# Side-chain changes in a nanobody directed against a Butyricicoccus HPr protein

A glutamate on a β-strand is the most distinctive residue of the site studied here, on an HPr family phosphocarrier protein from Butyricicoccus. The binder is a nanobody of 123 residues. Every structure and effect described is a prediction, and none comes from a binding measurement.

Target sequence: KKEVPIQMITIEHTVSESVFVHAQVAAELTQKIKPLSSTVRLVKDNASVDANSILSIIGMSIKGGDHISFILSGDSEKQDAKTLSAYLSEKL

Starting nanobody: QVQLVETGGGLVQAGGSLRLSCVASGGTFSRYAFGWFRQAPGKERDFVAGITRRNGNTYYQDSVKGRFTISRDNAKNTVYLQMNSLKPEDTAVYYCKAESGPIIGDPDAPGVWGRGTLVTVSS

Co-folded model of the target and the binder:
Amino acid sequence: KKEVPIQMITIEHTVSESVFVHAQVAAELTQKIKPLSSTVRLVKDNASVDANSILSIIGMSIKGGDHISFILSGDSEKQDAKTLSAYLSEKL
Amino acid sequence: QVQLVETGGGLVQAGGSLRLSCVASGGTFSRYAFGWFRQAPGKERDFVAGITRRNGNTYYQDSVKGRFTISRDNAKNTVYLQMNSLKPEDTAVYYCKAESGPIIGDPDAPGVWGRGTLVTVSS
Repeated sequence: KKEVPIQMITIEHTVSESVFVHAQVAAELTQKIKPLSSTVRLVKDNASVDANSILSIIGMSIKGGDHISFILSGDSEKQDAKTLSAYLSEKL
Repeated sequence: QVQLVETGGGLVQAGGSLRLSCVASGGTFSRYAFGWFRQAPGKERDFVAGITRRNGNTYYQDSVKGRFTISRDNAKNTVYLQMNSLKPEDTAVYYCKAESGPIIGDPDAPGVWGRGTLVTVSS
């Protein structure tokens, strides 16, 4: 099977009402993202940051009810998007 | 159940422009993200452009950035793809997809497809 490159996959996510993304949550999120081969950016409102940077994630001030997006790019973006989307629906 | 119908395809000279429309009926239009995909002869269906459901952010495959613009009009239940500076390699059947889940740009992700509209770009 020859996989045709998908240049970019976006995941939309609405953050659970009880969640605030502080240092521990940001660290757990980056631990999930770090082993992915895709480049991952996190988007909230008009801001986009590297999703592997704990400090950048904290600086986004993500809280319950926020609408955020993750943008994945790379050779394994389909698998990585499924992996990350499942994590988000379960933990965030 | 949402249903999608694409229109606006046709034959155009290289350098020309076309505007594709995707009219959605049934379901609640605002609950869907949308994507345009295309399939050239002998190729798999590839992502072209996407638009989110809440904030309306847009995303484009690198080969179409600066030339194509996706938009949505919630009042008319319609998604558009404005295609400028068309090239022969843009020749394909273009499909509109209503994304049921959180992933935009993966043709295998859950969603509803339109029937497609043929775009032919001659040199």

Numbering is sequential along each chain and follows no antibody scheme. In the starting model the glutamate, Glu12, meets Thr52 and Arg53 of the binder's CDR2 and Pro102 and Ile104 of its CDR3. CDR2 also reaches the target's Met8, Thr10, His67 and Ile71, while CDR3 extends to the helical residues Lys78, Ala81 and Ser85. Each mutant is made from, and compared with, the best design so far, called the parent sequence.

## 1. N55G+Y59T

Once N55G+Y59T is made, the binder is predicted to grip the target more tightly than the parent sequence does. In CDR2, neither asparagine nor glycine at 55 makes a steady contact. Tyr59 lies against the target's Met8, Thr10 and Ile71, whereas the smaller threonine keeps only Ile71. The contacts do not explain the gain, and neither change can be credited alone. Both are carried forward.

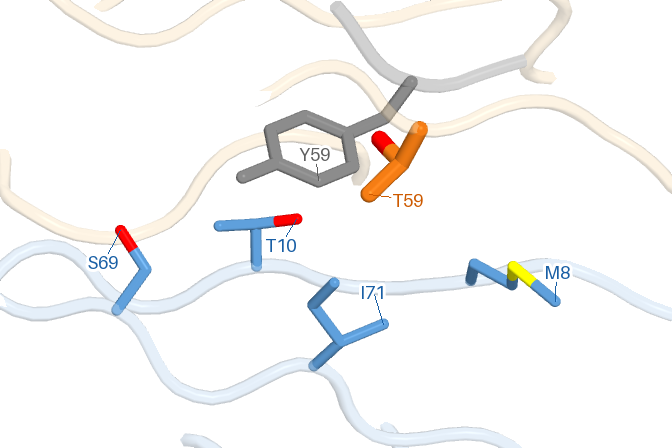
Y59T is shown with the old side chain in gray, the new one in orange, and the target's Met8, Thr10, Ser69 and Ile71 in blue. Here and below, any dashes link polar atoms that lie close in one sampled model; the text goes by what most predictions agree on, which may be fewer bonds.

## 2. I104K

Against the target, I104K makes for a far worse predicted binder. Ile104 of CDR3 forms a backbone-to-backbone hydrogen bond with the target's Thr10 and rests against Thr10 and Glu12. With lysine, no reliable complex emerges. A positive charge might seem suited to the neighbouring glutamate, but the position appears to need isoleucine's compact, nonpolar shape. The change is discarded.

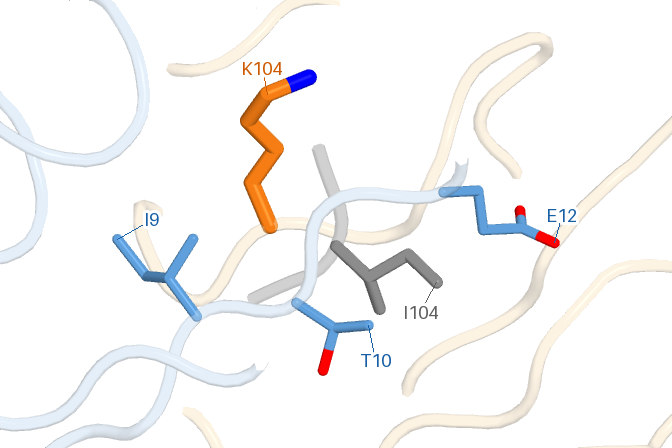
I104K, with the mutant laid onto the parent's pose, is shown beside the target's Ile9, Thr10 and Glu12.

## 3. G56H+I103V

With G56H+I103V, predicted binding deteriorates relative to the parent sequence. Position 56 in CDR2 has no lasting contact as either residue. Ile103 of CDR3 reaches Ala81 and Lys82 on the target helix, but valine, one carbon shorter, only grazes Ile9, Thr10 and Ile11. Lost reach is a plausible cause, although the histidine may also contribute. Neither change is kept.

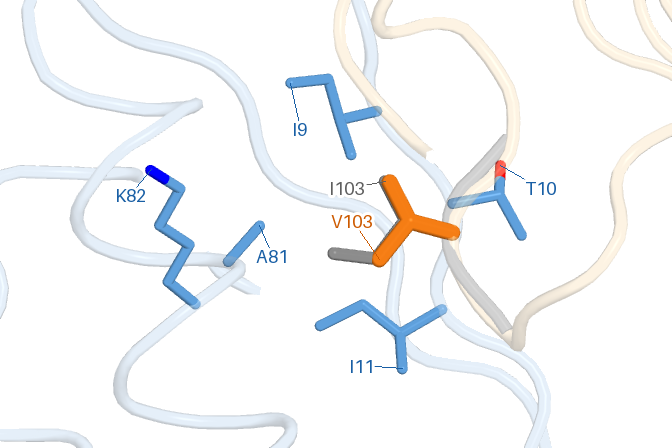
I103V is shown with the target's Ile9, Thr10, Ile11, Ala81 and Lys82.

## 4. T52D

Once T52D is made, the modelled grip on the target is looser than the parent's. Thr52 of CDR2 sits against the target's Glu12. Aspartate keeps that contact but brings two negative charges together. Their repulsion probably outweighs a new contact between the binder's Phe47 and the target's Met8, and threonine stays.

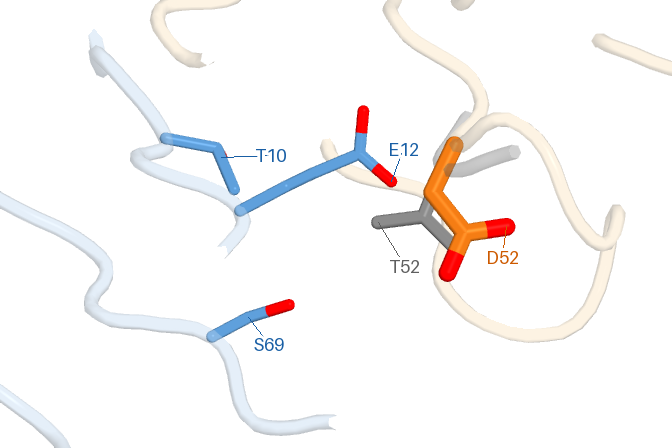
T52D is shown with the target's Thr10, Glu12 and Ser69.

## 5. R54I

R54I makes for a better binder in the prediction. Arg54 of CDR2 both lies against the target's His67 and hydrogen-bonds to it, while isoleucine retains only the packing. The hydrogen bond is evidently dispensable, perhaps because a less flexible, nonpolar side chain covers the ring at a lower cost in lost motion and hydration. Ile54 joins the parent sequence.

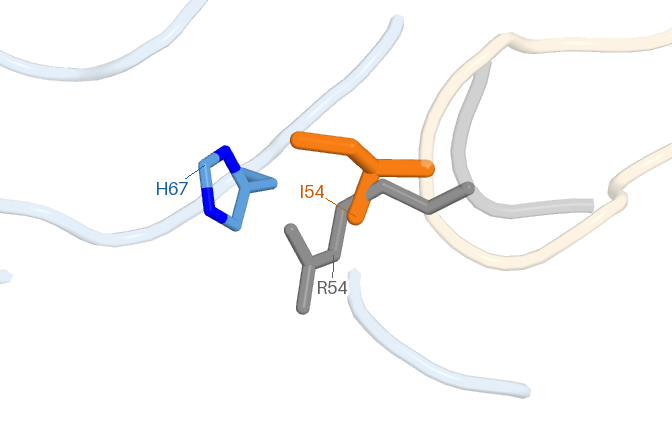
R54I is shown with the target's His67.

## 6. I103Y+I104Y

For I103Y+I104Y, computed binding deteriorates sharply. In the parent's CDR3, Ile103 touches the target's Ala81, and Ile104 holds Thr10 and Glu12. The double tyrosine mutant has no dependable pose. Two adjacent rings may be too bulky for this stretch, though their separate effects cannot be read here. Both isoleucines remain.

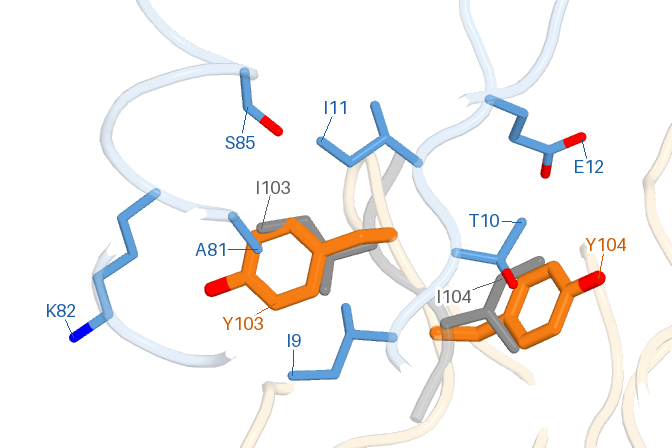
I103Y+I104Y is shown with the target's Ile9, Thr10, Ile11, Glu12, Ala81, Lys82 and Ser85.

## 7. R31S+N57V

Once R31S+N57V is made, the binder is expected to hold the target more tightly. Position 31 in CDR1 makes no steady contact before or after. Asn57 of CDR2 brushes the target's Val43 and Ser69, and valine adds a light touch on Ile71, while the binder's Phe47 loses a contact with the target's Gln7. Valine may suit this largely nonpolar patch, but the contacts are faint and the two changes are not separated. Both are carried forward.

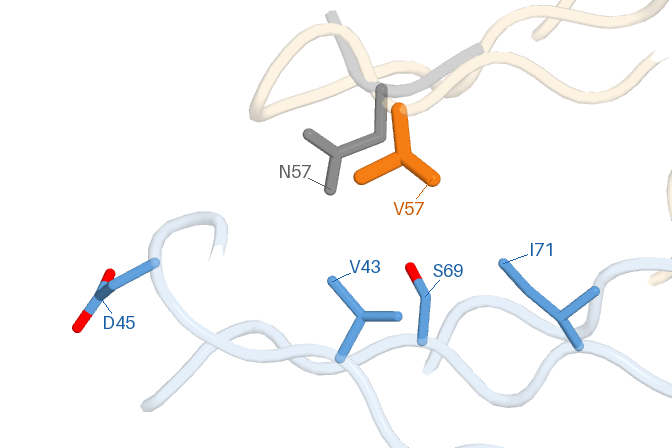
N57V is shown with the target's Val43, Asp45, Ser69 and Ile71.

## 8. A33N+R53K

Against the target, A33N+R53K gives a much poorer predicted binder. Position 33 in CDR1 only skims the target's Glu12 as either residue. Arg53 engages Glu12 through packing, a backbone hydrogen bond and a salt bridge. Lysine keeps only the salt bridge, and the binder's Ile104 also ceases to rest on Glu12. Positive charge alone therefore seems insufficient, although Asn33 may share responsibility. The pair is dropped.

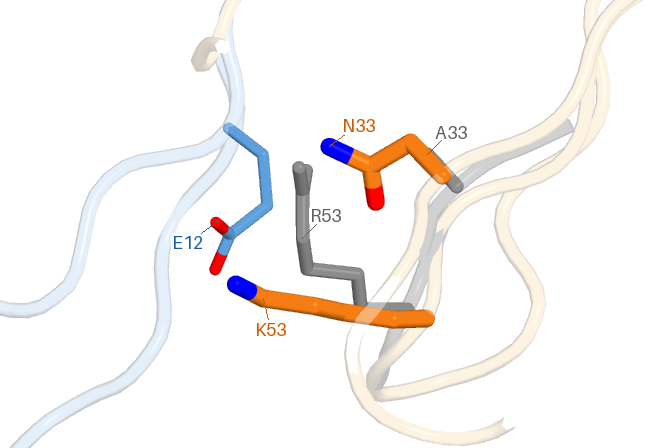
A33N+R53K is shown with the target's Glu12.

## 9. A33F+V57I

With A33F+V57I, predicted binding falls far below that of the parent sequence. The binder's Ala33 lies at the edge of the target's Glu12, and Val57 lightly touches Val43, Ser69 and Ile71. After both are enlarged, the complex cannot be modelled with confidence. Crowding by phenylalanine, much the greater increase in size, is a possible but unproven cause. The parent sequence stands.

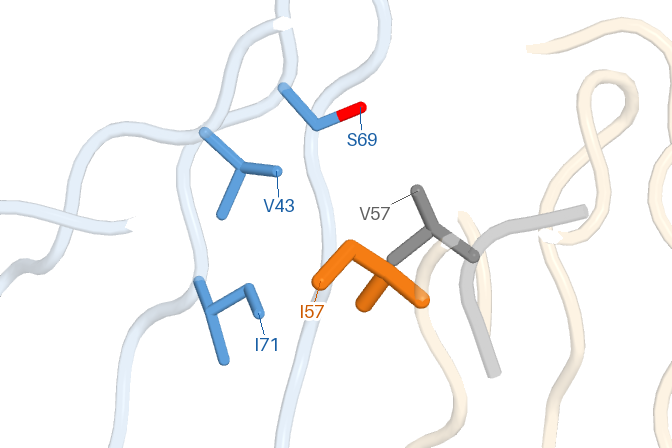
V57I is shown with the target's Val43, Ser69 and Ile71.

## 10. R53Y+I54T

Once R53Y+I54T is made, the predicted grip is far looser. Tyr53 preserves the packing and backbone hydrogen bond at the target's Glu12, lies against His67, and adds hydrogen bonds to Thr14 and His67. It cannot form the salt bridge, however, and Thr54 scarcely reaches the His67 ring that isoleucine covers. The new bonds apparently fail to compensate for one or both losses. Neither change is retained.

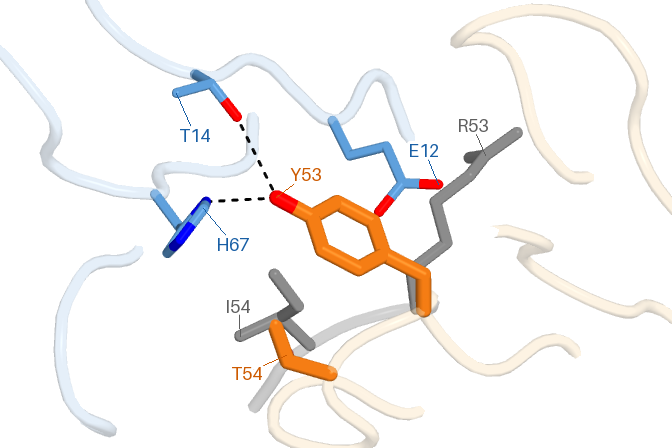
R53Y+I54T is shown with the target's Glu12, Thr14 and His67.

## 11. D106T+P107N

D106T+P107N makes for a worse binder in the model. Asp106 of CDR3 lies against the target's Lys78 and forms a salt bridge with it. Threonine touches Lys78 and Ile9 but has no charge to offer, and the binder's Ile103 gains a contact with the target's Lys82. Position 107 has no steady contact in either form. The missing salt bridge is a likely cause, though removing proline could also loosen the loop. Both changes are set aside.

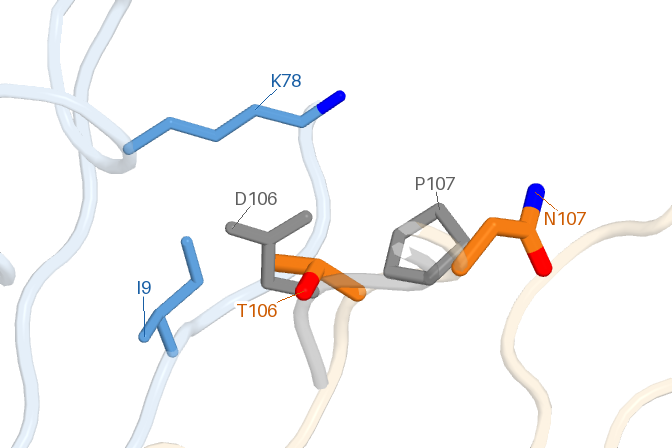
D106T+P107N is shown with the target's Ile9 and Lys78.

## 12. I104W

For I104W, predicted binding deteriorates relative to the parent sequence. Tryptophan keeps isoleucine's backbone hydrogen bond to the target's Thr10 and its packing on Thr10 and Glu12, and even adds a hydrogen bond to Glu12. The contacts thus do not account for the loss. Taken with the lysine mutant, the result suggests a preference for a compact aliphatic side chain, and Ile104 stays.

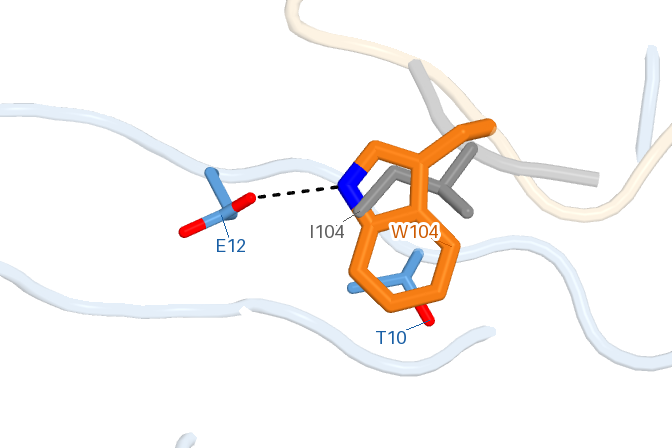
I104W is shown with the target's Thr10 and Glu12.

## 13. I103Y+P107M

Once I103Y+P107M is made, the binder is expected to grip far more loosely. Ile103 meets the target's Ala81 and Ser85, and tyrosine extends this to Ile11 and Lys82. Methionine at 107, like proline, finds no lasting partner. Broader contact does not help here, possibly because the ring fits poorly or because CDR3 depends on the proline for its shape. The mutant is not taken forward.

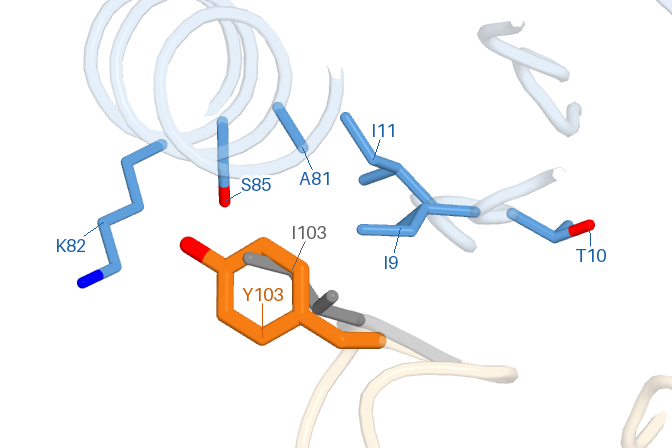
I103Y is shown with the target's Ile9, Thr10, Ile11, Ala81, Lys82 and Ser85.

## 14. D106Y

Against the target, D106Y makes for a far worse computed binder. Like threonine before it, tyrosine touches the target's Ile9 and Lys78 but gives up aspartate's salt bridge. This change stands alone, so it strengthens the inference that extra packing cannot replace a negative charge facing Lys78. Asp106 is kept.

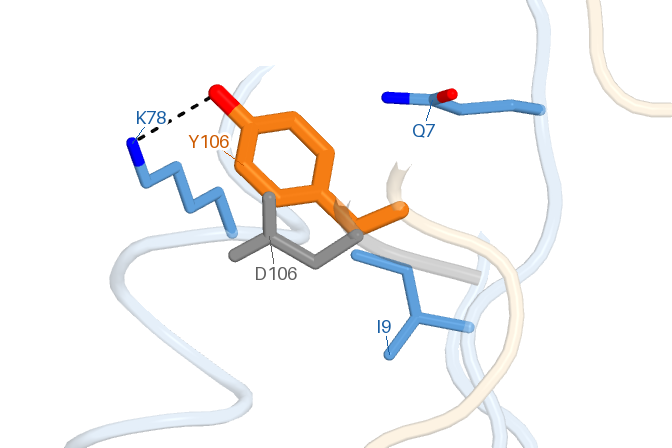
D106Y is shown with the target's Gln7, Ile9 and Lys78.

## 15. T59I+D108A

With T59I+D108A, modelled binding deteriorates greatly. In the current parent, Thr59 contacts the target's Met8 and Ile71, and isoleucine exchanges Ile71 for Thr10. Alanine at 108 in CDR3 removes the other salt bridge to the target's Lys78, while the binder's Ile103 loses touch with Ser85 on the same helix. Weaker anchoring to the helix is a reasonable explanation, but a cost from Ile59 cannot be excluded. Both changes are discarded.

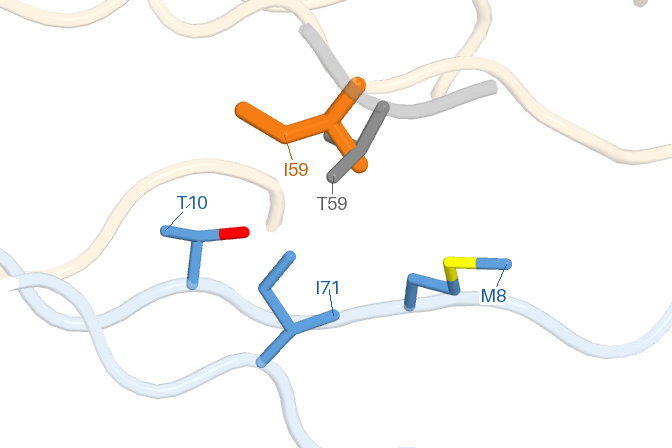
T59I is shown with the target's Met8, Thr10 and Ile71.

## 16. G55I+I103V

Once G55I+I103V is made, the predicted hold on the target is much weaker. Gly55 just brushes the target's Asn46, whereas isoleucine lies against Asp45 and His67. Val103 again leaves the helix, giving up Ala81 and Ser85 for faint contacts with Ile9, Thr10 and Ile11. The loss is larger than in the earlier Val103 mutant, so a branched residue at 55 may also strain CDR2. The parent sequence is unchanged.

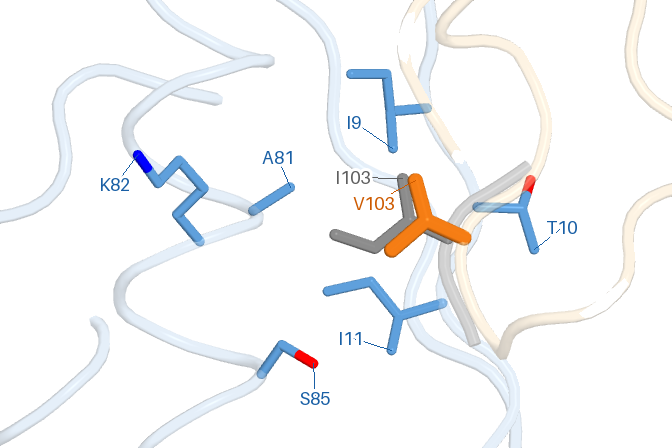
I103V is shown with the target's Ile9, Thr10, Ile11, Ala81, Lys82 and Ser85.

## The resulting design and the target's preferences

The best design is mutant 7, which carries R31S+R54I+N55G+N57V+Y59T. It is predicted to bind far better than the starting nanobody, and its interface is modelled with confidence.

Final sequence: QVQLVETGGGLVQAGGSLRLSCVASGGTFSSYAFGWFRQAPGKERDFVAGITRIGGVTTYQDSVKGRFTISRDNAKNTVYLQMNSLKPEDTAVYYCKAESGPIIGDPDAPGVWGRGTLVTVSS

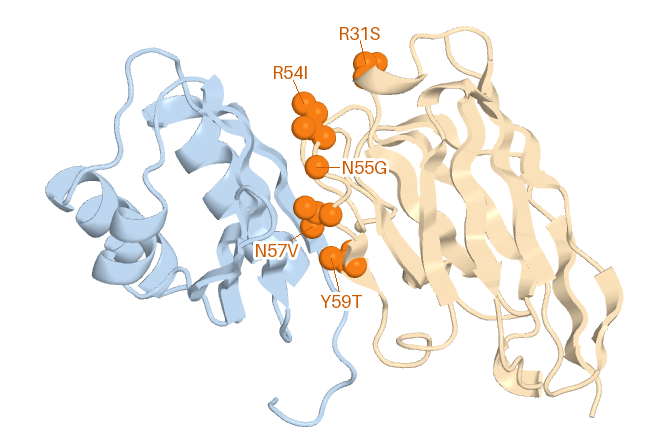
The whole final complex is shown with the target in pale blue, the binder in pale orange, and the side chains that differ from the start as orange spheres.

At the target's Glu12 and Thr10, the predictions favor arginine at binder position 53, a neutral threonine at 52, and backbone hydrogen bonds from Pro102 and Ile104, with the side chain at 104 compact and aliphatic. At the helix they favor aspartates at 106 and 108 facing Lys78, and isoleucine at 103 reaching Ala81 and Ser85. Isoleucine at 54 suits the target's His67, and Thr59 and Val57 serve the patch around Ile71. The evidence is most direct at 52, 54, 104 and 106, where single changes are tested.

The predictions weigh against a negative charge at 52, lysine or an aromatic ring at 104, and removal of the acids facing Lys78. On the weaker evidence of paired changes, they also disfavor enlarging Ala33 or Gly55 and replacing Arg53, Ile103 or Pro107. Additional contacts are a poor guide on this surface, where the models favor keeping the salt bridges and using side chains of modest size around them.